Tuning a minibinder against a GLPGLI family protein

The surface covered by this binder was mostly a sheet of strands on a GLPGLI family protein from Flavobacteriaceae. Two isoleucines and a tyrosine lay among its polar and charged side chains, and loops added prolines, a lysine and another tyrosine. Every structure here was computed, and each verdict rests on a prediction for the interface, with no affinity measured.

Target sequence: MKTLKLFTGLLVIFVTFGWKTNNPNCKNSTYILNQVQEKYDSNQKWGTSEIKLHIQEPRVNNPQRYTKLNLKNSDDYFEMERFREDGIVKRILTGNGESKIFLNGESELSKAIIEQYRLNVERSLGHKKFYKLMYGLPMSLSNNFWEQIRPAQKAEYKGRDVYRVAMELKDEMISKHWTLIIEVETYTLLAIEFNHPEDPGKEEEIITFEGEFDINGMKIPRIRNWYIKGTNEYLGTDIIVEELK

Starting binder, 63 residues: MITKEEAIKQAKRLKELFKKKKDKLTKEQKHTVIAILYVAEVGDLKAEKGAMEILKDILEKEE

Modelled complex:
Amino acid sequence: MKTLKLFTGLLVIFVTFGWKTNNPNCKNSTYILNQVQEKYDSNQKWGTSEIKLHIQEPRVNNPQRYTKLNLKNSDDYFEMERFREDGIVKRILTGNGESKIFLNGESELSKAIIEQYRLNVERSLGHKKFYKLMYGLPMSLSNNFWEQIRPAQKAEYKGRDVYRVAMELKDEMISKHWTLIIEVETYTLLAIEFNHPEDPGKEEEIITFEGEFDINGMKIPRIRNWYIKGTNEYLGTDIIVEELK
Amino acid sequence: MITKEEAIKQAKRLKELFKKKKDKLTKEQKHTVIAILYVAEVGDLKAEKGAMEILKDILEKEE
């Protein structure tokens, strides 16, 4: 009776831990994702790179917005400094968990200012997640990032033969469900759709990529345009303009 | 390094070239050009060389 209970308990544990299984048809998607990552980072430099970028980020209500980004991936260091008409916000997150936030160079800030400009560590963590993911594309799309990846499907996108590679993320970023749009002939990342299949009324977004920026022996998508997918409403542009020294 | 006045002159010239070529550009190319030209037109382009290279690649490249 003790032996049967122990065996039943082990069976339940193994079944529970095995419920997140890969789709048996996902081998072509894993291969395609590996080919995309090989195209952009053939020497696997991303994990140890220091990335310092000037990123122009014009938006309708902040047309002169730009960000100076510093990522040190070996140390898990994140720094951003965003320049807007209503102020300069600098956010630092060190690999050991320290957080520093400055508004116009000042770190001693009133509660009202902190609330107005959302100068809290949770917002900094969100920015870190965004910039590491989006400026590490496609290298940042490791199997630690997605929970499930679906078999690639061939389609046409703007007159080009593409793979559509759908994935469910472990942690939501813009959306829980992403669809990569990858050119068949070159393995170029052309776009990402941010889908909401479990909430059909929720607006879906698309980011489009053009050009490549060479840095540290890697290539990263340089020009990025954001749209509402269904309406084609333009949301903004992000442009890697130059590497910072 | 390009001066602010030189950047404004180049942006004005490339704006005229954009008017001539816009029907041949993709939606994304048009938004990219407009985004850069808008920043240059208000006199606050922070990375003039890199931005001008992107504009020239879109507008001055032969097909």

The binder initially made contact mainly through helix 2. Its Glu28 formed a salt bridge with target Lys158, its His31 hydrogen-bonded to target Tyr227, and its Thr32 to target Asn225. From helix 3, Ile54 rested on target Arg222 and Ile223. Each variant was built on the best design so far and compared with it. All mutations were in the binder.

The first variant, Ile36→Ala, shortened a helix 2 side chain that lay against target Ile239. The modelled interaction got much stronger, and the mutation was kept. Ala36 only grazed Ile239, but binder Val39 now reached target Pro58, and binder Lys46 reached target Glu242. Binder Lys27 also moved near the similarly charged target Lys158. Removing bulk probably let the helices settle differently on the sheet, which outweighed the lost hydrophobic contact.

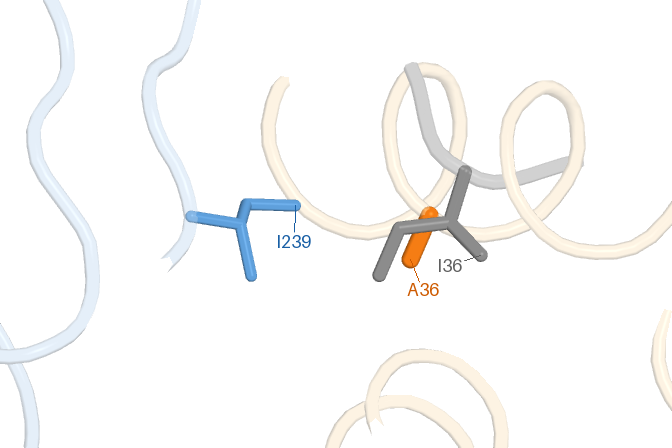
Ile36→Ala beside target Ile239, with the old side chain gray, the new one orange and target residues blue. Dashes in these pictures mark polar contacts in a single prediction; the text goes by what most predictions agree on, which may be fewer bonds.

Asp44→Arg/Gly50→Glu changed a loop aspartate near the negative charge of target Glu242 and a helix 3 glycine that brushed target Arg222 and Val241. The pair was predicted to diminish binding sharply, and no reliable complex emerged. Both new charges looked complementary to their neighbors, but long side chains also need room, and either might have lacked it.

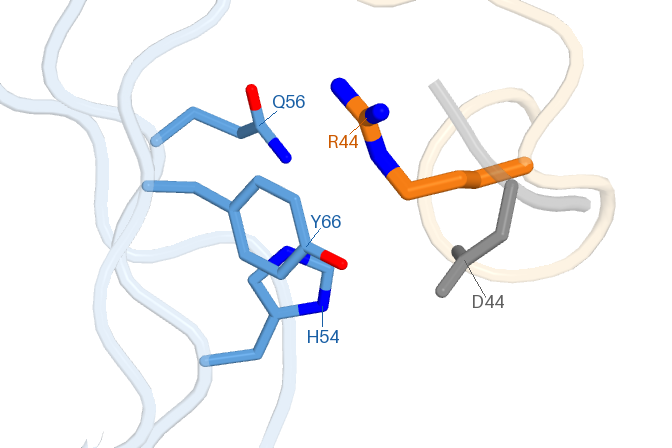
Asp44→Arg with target His54, Gln56 and Tyr66.

Glu28→Tyr/Val39→Tyr put two rings on helix 2. Glu28 had paired with target Lys158 and leaned on Thr208 and Tyr227, while Val39 had touched target Gln56 and Pro58. This variant was predicted to bind far worse and could not be placed with confidence. Loss of the salt bridge and crowding at position 39 were both plausible causes.

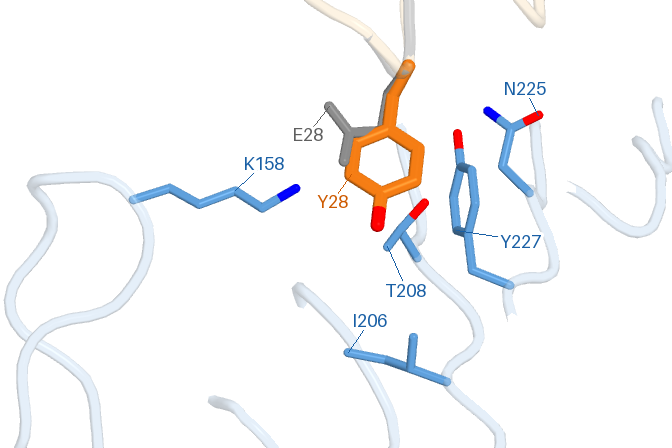
Glu28→Tyr, overlaid on the earlier pose, with target Lys158, Thr208 and Tyr227.

In Ala36→Arg/Lys46→Met, the alanine had just reached target Ile239, and the helix 3 lysine had lain against target Glu242. The modelled interaction became much weaker, with no dependable pose. Arginine would bring bulk and charge to a hydrophobic spot, and methionine would remove a positive charge beside an acid, so either could have been responsible.

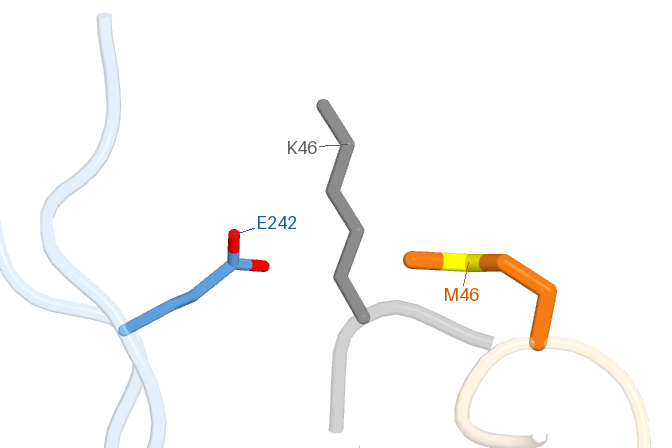
Lys46→Met, overlaid on the earlier pose, beside target Glu242.

Gly43→Ala added a methyl group in the loop between helices 2 and 3, at a residue with no lasting target contact. Predicted binding fell steeply, and the binder's placement became uncertain. Contacts did not explain this. Glycine can adopt backbone angles that are unfavorable for alanine, and the turn may have depended on them.

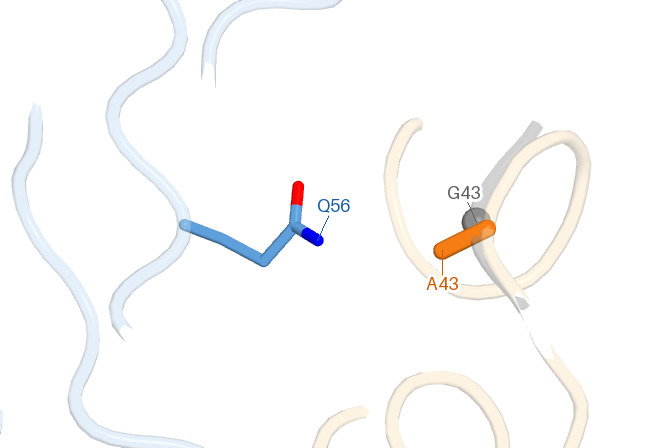
Gly43→Ala near target Gln56.

Asp44→Leu removed the loop charge near target Glu242. The variant was predicted to bind much worse, and its pose was unresolved. Relieving an apparent repulsion was therefore not enough. Aspartate often steadies turns by hydrogen bonding to the backbone, a possible role that leucine could not fill.

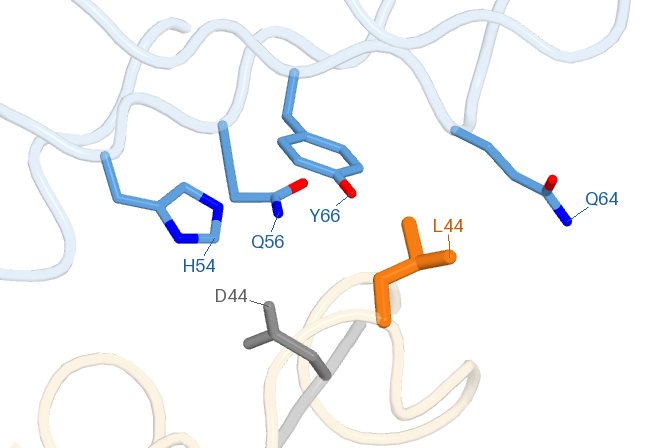
Asp44→Leu with target His54, Gln56, Gln64 and Tyr66.

Ala36→Val enlarged the side chain that skimmed target Ile239. The modelled interaction weakened greatly, leaving no trustworthy arrangement of the two proteins. Alanine had now outperformed both isoleucine and valine, suggesting that a branched side chain fitted poorly here. Size was not the whole story, since the larger isoleucine had at least allowed a defined pose.

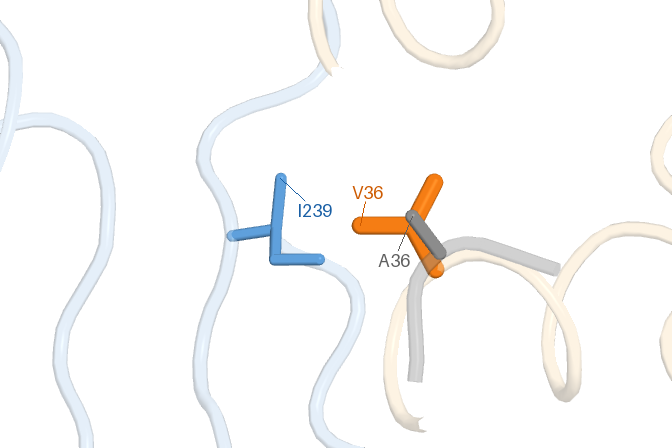
Ala36→Val, overlaid on the earlier pose, beside target Ile239.

Tyr38→Ile/Asp44→Asn replaced a helix 2 ring resting on target Pro63 and neutralized the aspartate near target Glu242. Together they were predicted to diminish binding severely, and no convincing complex formed. Aromatic rings stack well on proline, so isoleucine may have been a poor substitute, although the loop mutation could also have done the damage.

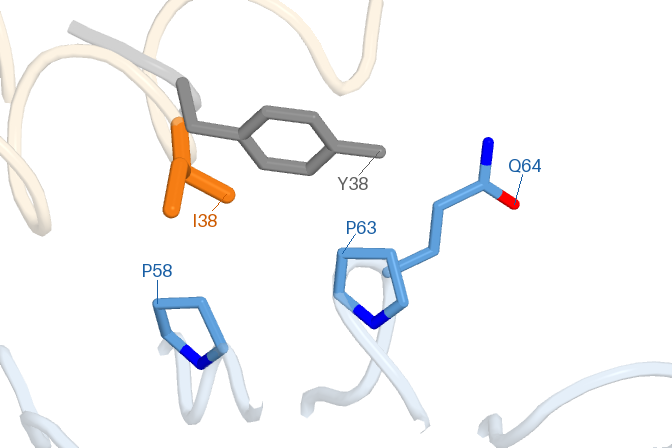
Tyr38→Ile, overlaid on the earlier pose, with target Pro58, Pro63 and Gln64.

Lys46→Leu exchanged the lysine lying on target Glu242 for a hydrophobic side chain. The result was a far weaker modelled interaction, without a settled pose. A sizeable nonpolar group probably made a poor neighbor for the carboxylate, a reading that also fitted the earlier variant containing methionine.

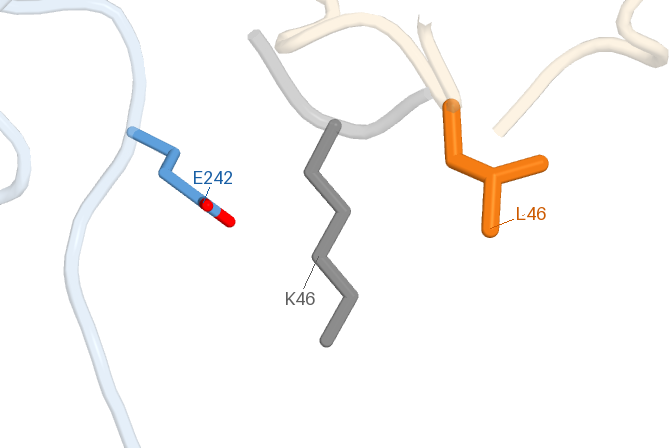
Lys46→Leu, overlaid on the earlier pose, beside target Glu242.

Tyr38→Phe took only the hydroxyl from the ring on target Pro63. It was predicted to diminish binding greatly. The complex still had a defined pose, but Phe38 kept no consistent contact with the target. The hydroxyl may have helped hold the ring against this partly polar loop, though no hydrogen bond from it had been identified.

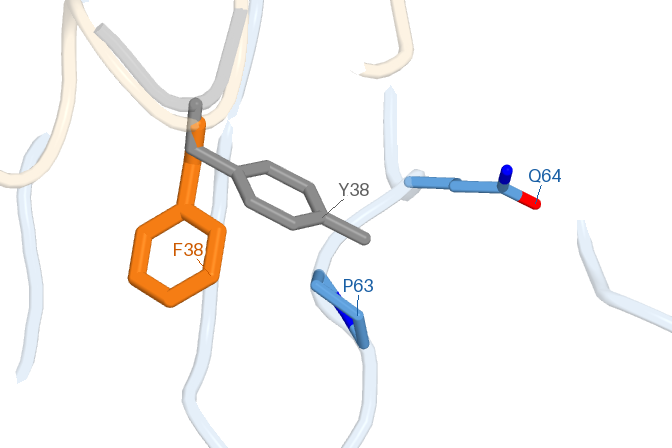
Tyr38→Phe with target Pro63 and Gln64.

His31→Asn/Val39→Ile altered two helix 2 positions. The histidine had hydrogen-bonded to target Tyr227 and nestled against both it and Tyr234, and the valine had met target Gln56 and Pro58. The variant was predicted to bind far worse. Asn31 preserved the hydrogen bond and the Tyr234 contact but no longer packed against Tyr227. Ile39 added a contact with target Ile239, and binder Lys27 moved away from target Lys158. Those last two changes looked harmless, making the lost ring packing the likelier cause, though it was not tested alone.

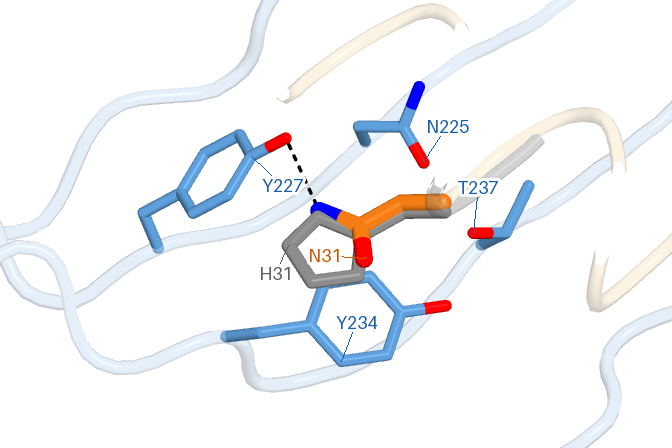
His31→Asn with target Asn225, Tyr227, Tyr234 and Thr237.

Ala47→Leu enlarged a helix 3 residue that sat on target Gln56. The modelled interaction got much weaker. Leu47 still touched Gln56 and also reached target His54 and Val241, so added contacts did not mean a better fit. The larger side chain may have propped the helix away from its preferred position.

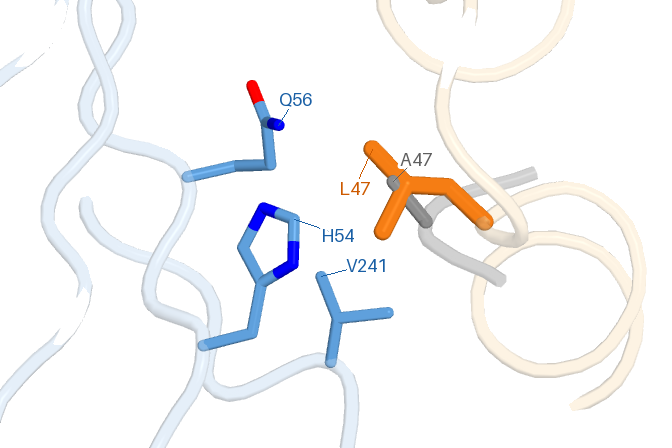
Ala47→Leu with target His54, Gln56 and Val241.

Glu28→Arg/Asp44→Ser removed two acids, one bridging to target Lys158 and the other near target Glu242. A large drop in predicted binding followed, with no credible pose. Arginine would face a lysine of the same charge, an obvious liability. However, every variant lacking Asp44 had also fared badly, so the effects could not be separated.

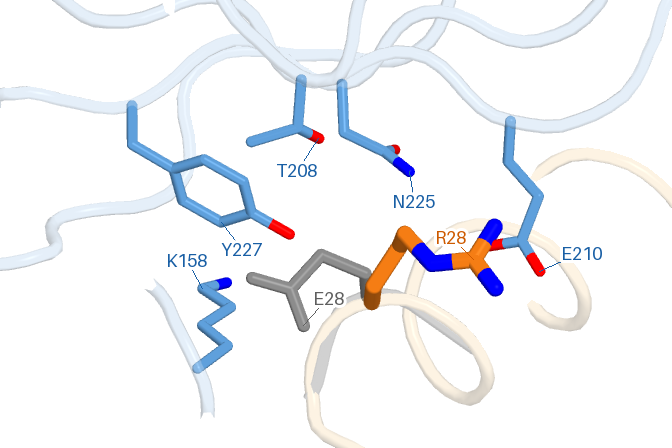
Glu28→Arg, overlaid on the earlier pose, with target Lys158, Glu210 and Tyr227.

Asp44→Asn/Ile54→Met combined an amide near target Glu242 with a more flexible replacement for the isoleucine on target Arg222 and Ile223. This variant was predicted to bind much worse, and its position on the target was unclear. Methionine may have lost the snug fit of isoleucine, or asparagine may have unsettled the loop.

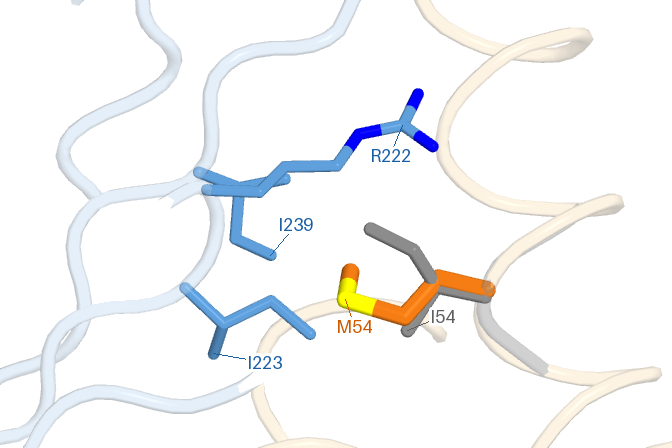
Ile54→Met, overlaid on the earlier pose, with target Arg222, Ile223 and Ile239.

Val42→Asn/Lys46→Gly changed a helix 2 valine touching target Gln64 and the lysine on target Glu242. The pair was predicted to boost binding, and both mutations were carried forward. Asn42 made no persistent target contact, Gly46 only brushed target Val241 and Glu242, and binder Val39 lost touch with target Pro58. These thinner contacts did not account for the gain, and neither mutation could be credited alone. Still, position 46 evidently did not require a positive charge, so the trouble with leucine may have been its nonpolar bulk.

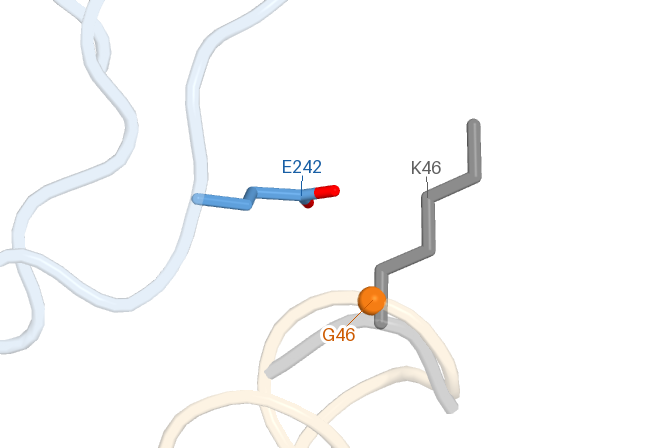
Lys46→Gly beside target Glu242.

Val39→Ile/Glu48→Ala lengthened a valine that now touched only target Gln56 and trimmed a helix 3 glutamate with no regular target contact. The modelled interaction got stronger, and both mutations were kept. Ile39 held Gln56 and regained target Pro58, while Ala48 stayed out of the interface. The extra reach of isoleucine was a plausible reason, although alanine may have helped by stabilizing its helix. The result also added to the suspicion that His31→Asn had harmed the earlier variant containing Ile39.

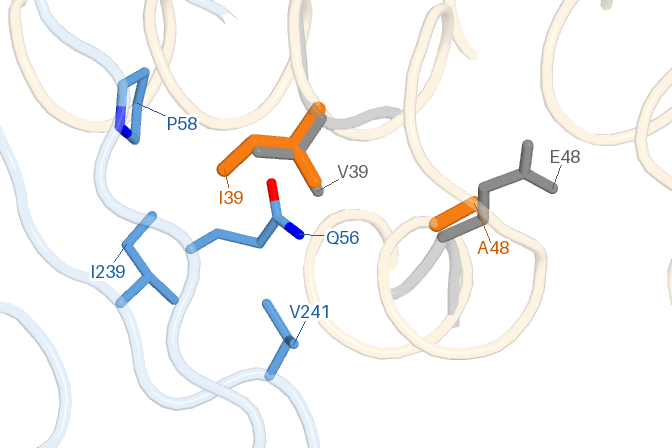
Val39→Ile/Glu48→Ala with target Gln56, Pro58, Ile239 and Val241.

That variant was the best design overall. Carrying Ile36→Ala/Val39→Ile/Val42→Asn/Lys46→Gly/Glu48→Ala, it had a confidently modelled interface and was predicted to bind far better than the starting design.

Final binder: MITKEEAIKQAKRLKELFKKKKDKLTKEQKHTVIAALYIAENGDLGAAKGAMEILKDILEKEE

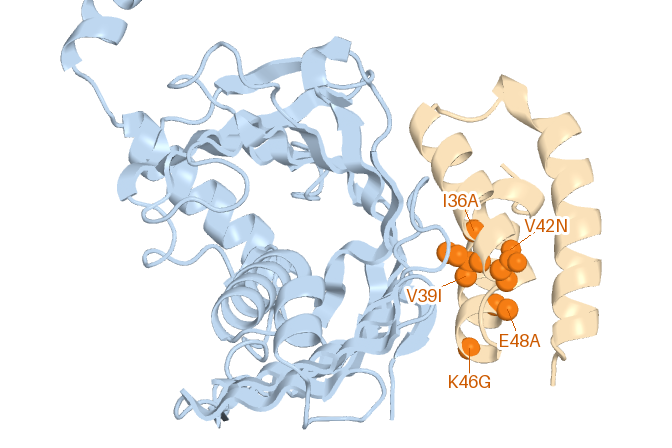
The final complex, with the target pale blue, the binder pale orange and side chains that differ from the start as orange spheres.

For this target, the predictions favored a polar and aromatic anchor on helix 2: an acid at binder position 28 for target Lys158, histidine at 31 for target Tyr227 and Tyr234, and threonine at 32 for target Asn225. Farther along, they favored tyrosine at 38 on target Pro63 and Gln64, and isoleucine at 39 on target Gln56 and Pro58. On helix 3, binder Glu53 formed a salt bridge with target Arg222, and binder Ile54 covered target Arg222, Ile223 and Ile239. Positions 32 and 53 were never varied, and 28, 31, 39 and 54 changed only in pairs, so those preferences were less certain.

Around these contacts, the predictions favored small residues: alanine at binder positions 36 and 47, and glycine at 46 when accompanied by asparagine at 42. They also favored keeping Gly43 and Asp44 in the binder's loop, despite the nearby negative charge on the target. The changes to avoid were branched bulk at 36 or 47, a large nonpolar side chain at 46, removal of the Tyr38 hydroxyl, and substitutions at 43 or 44.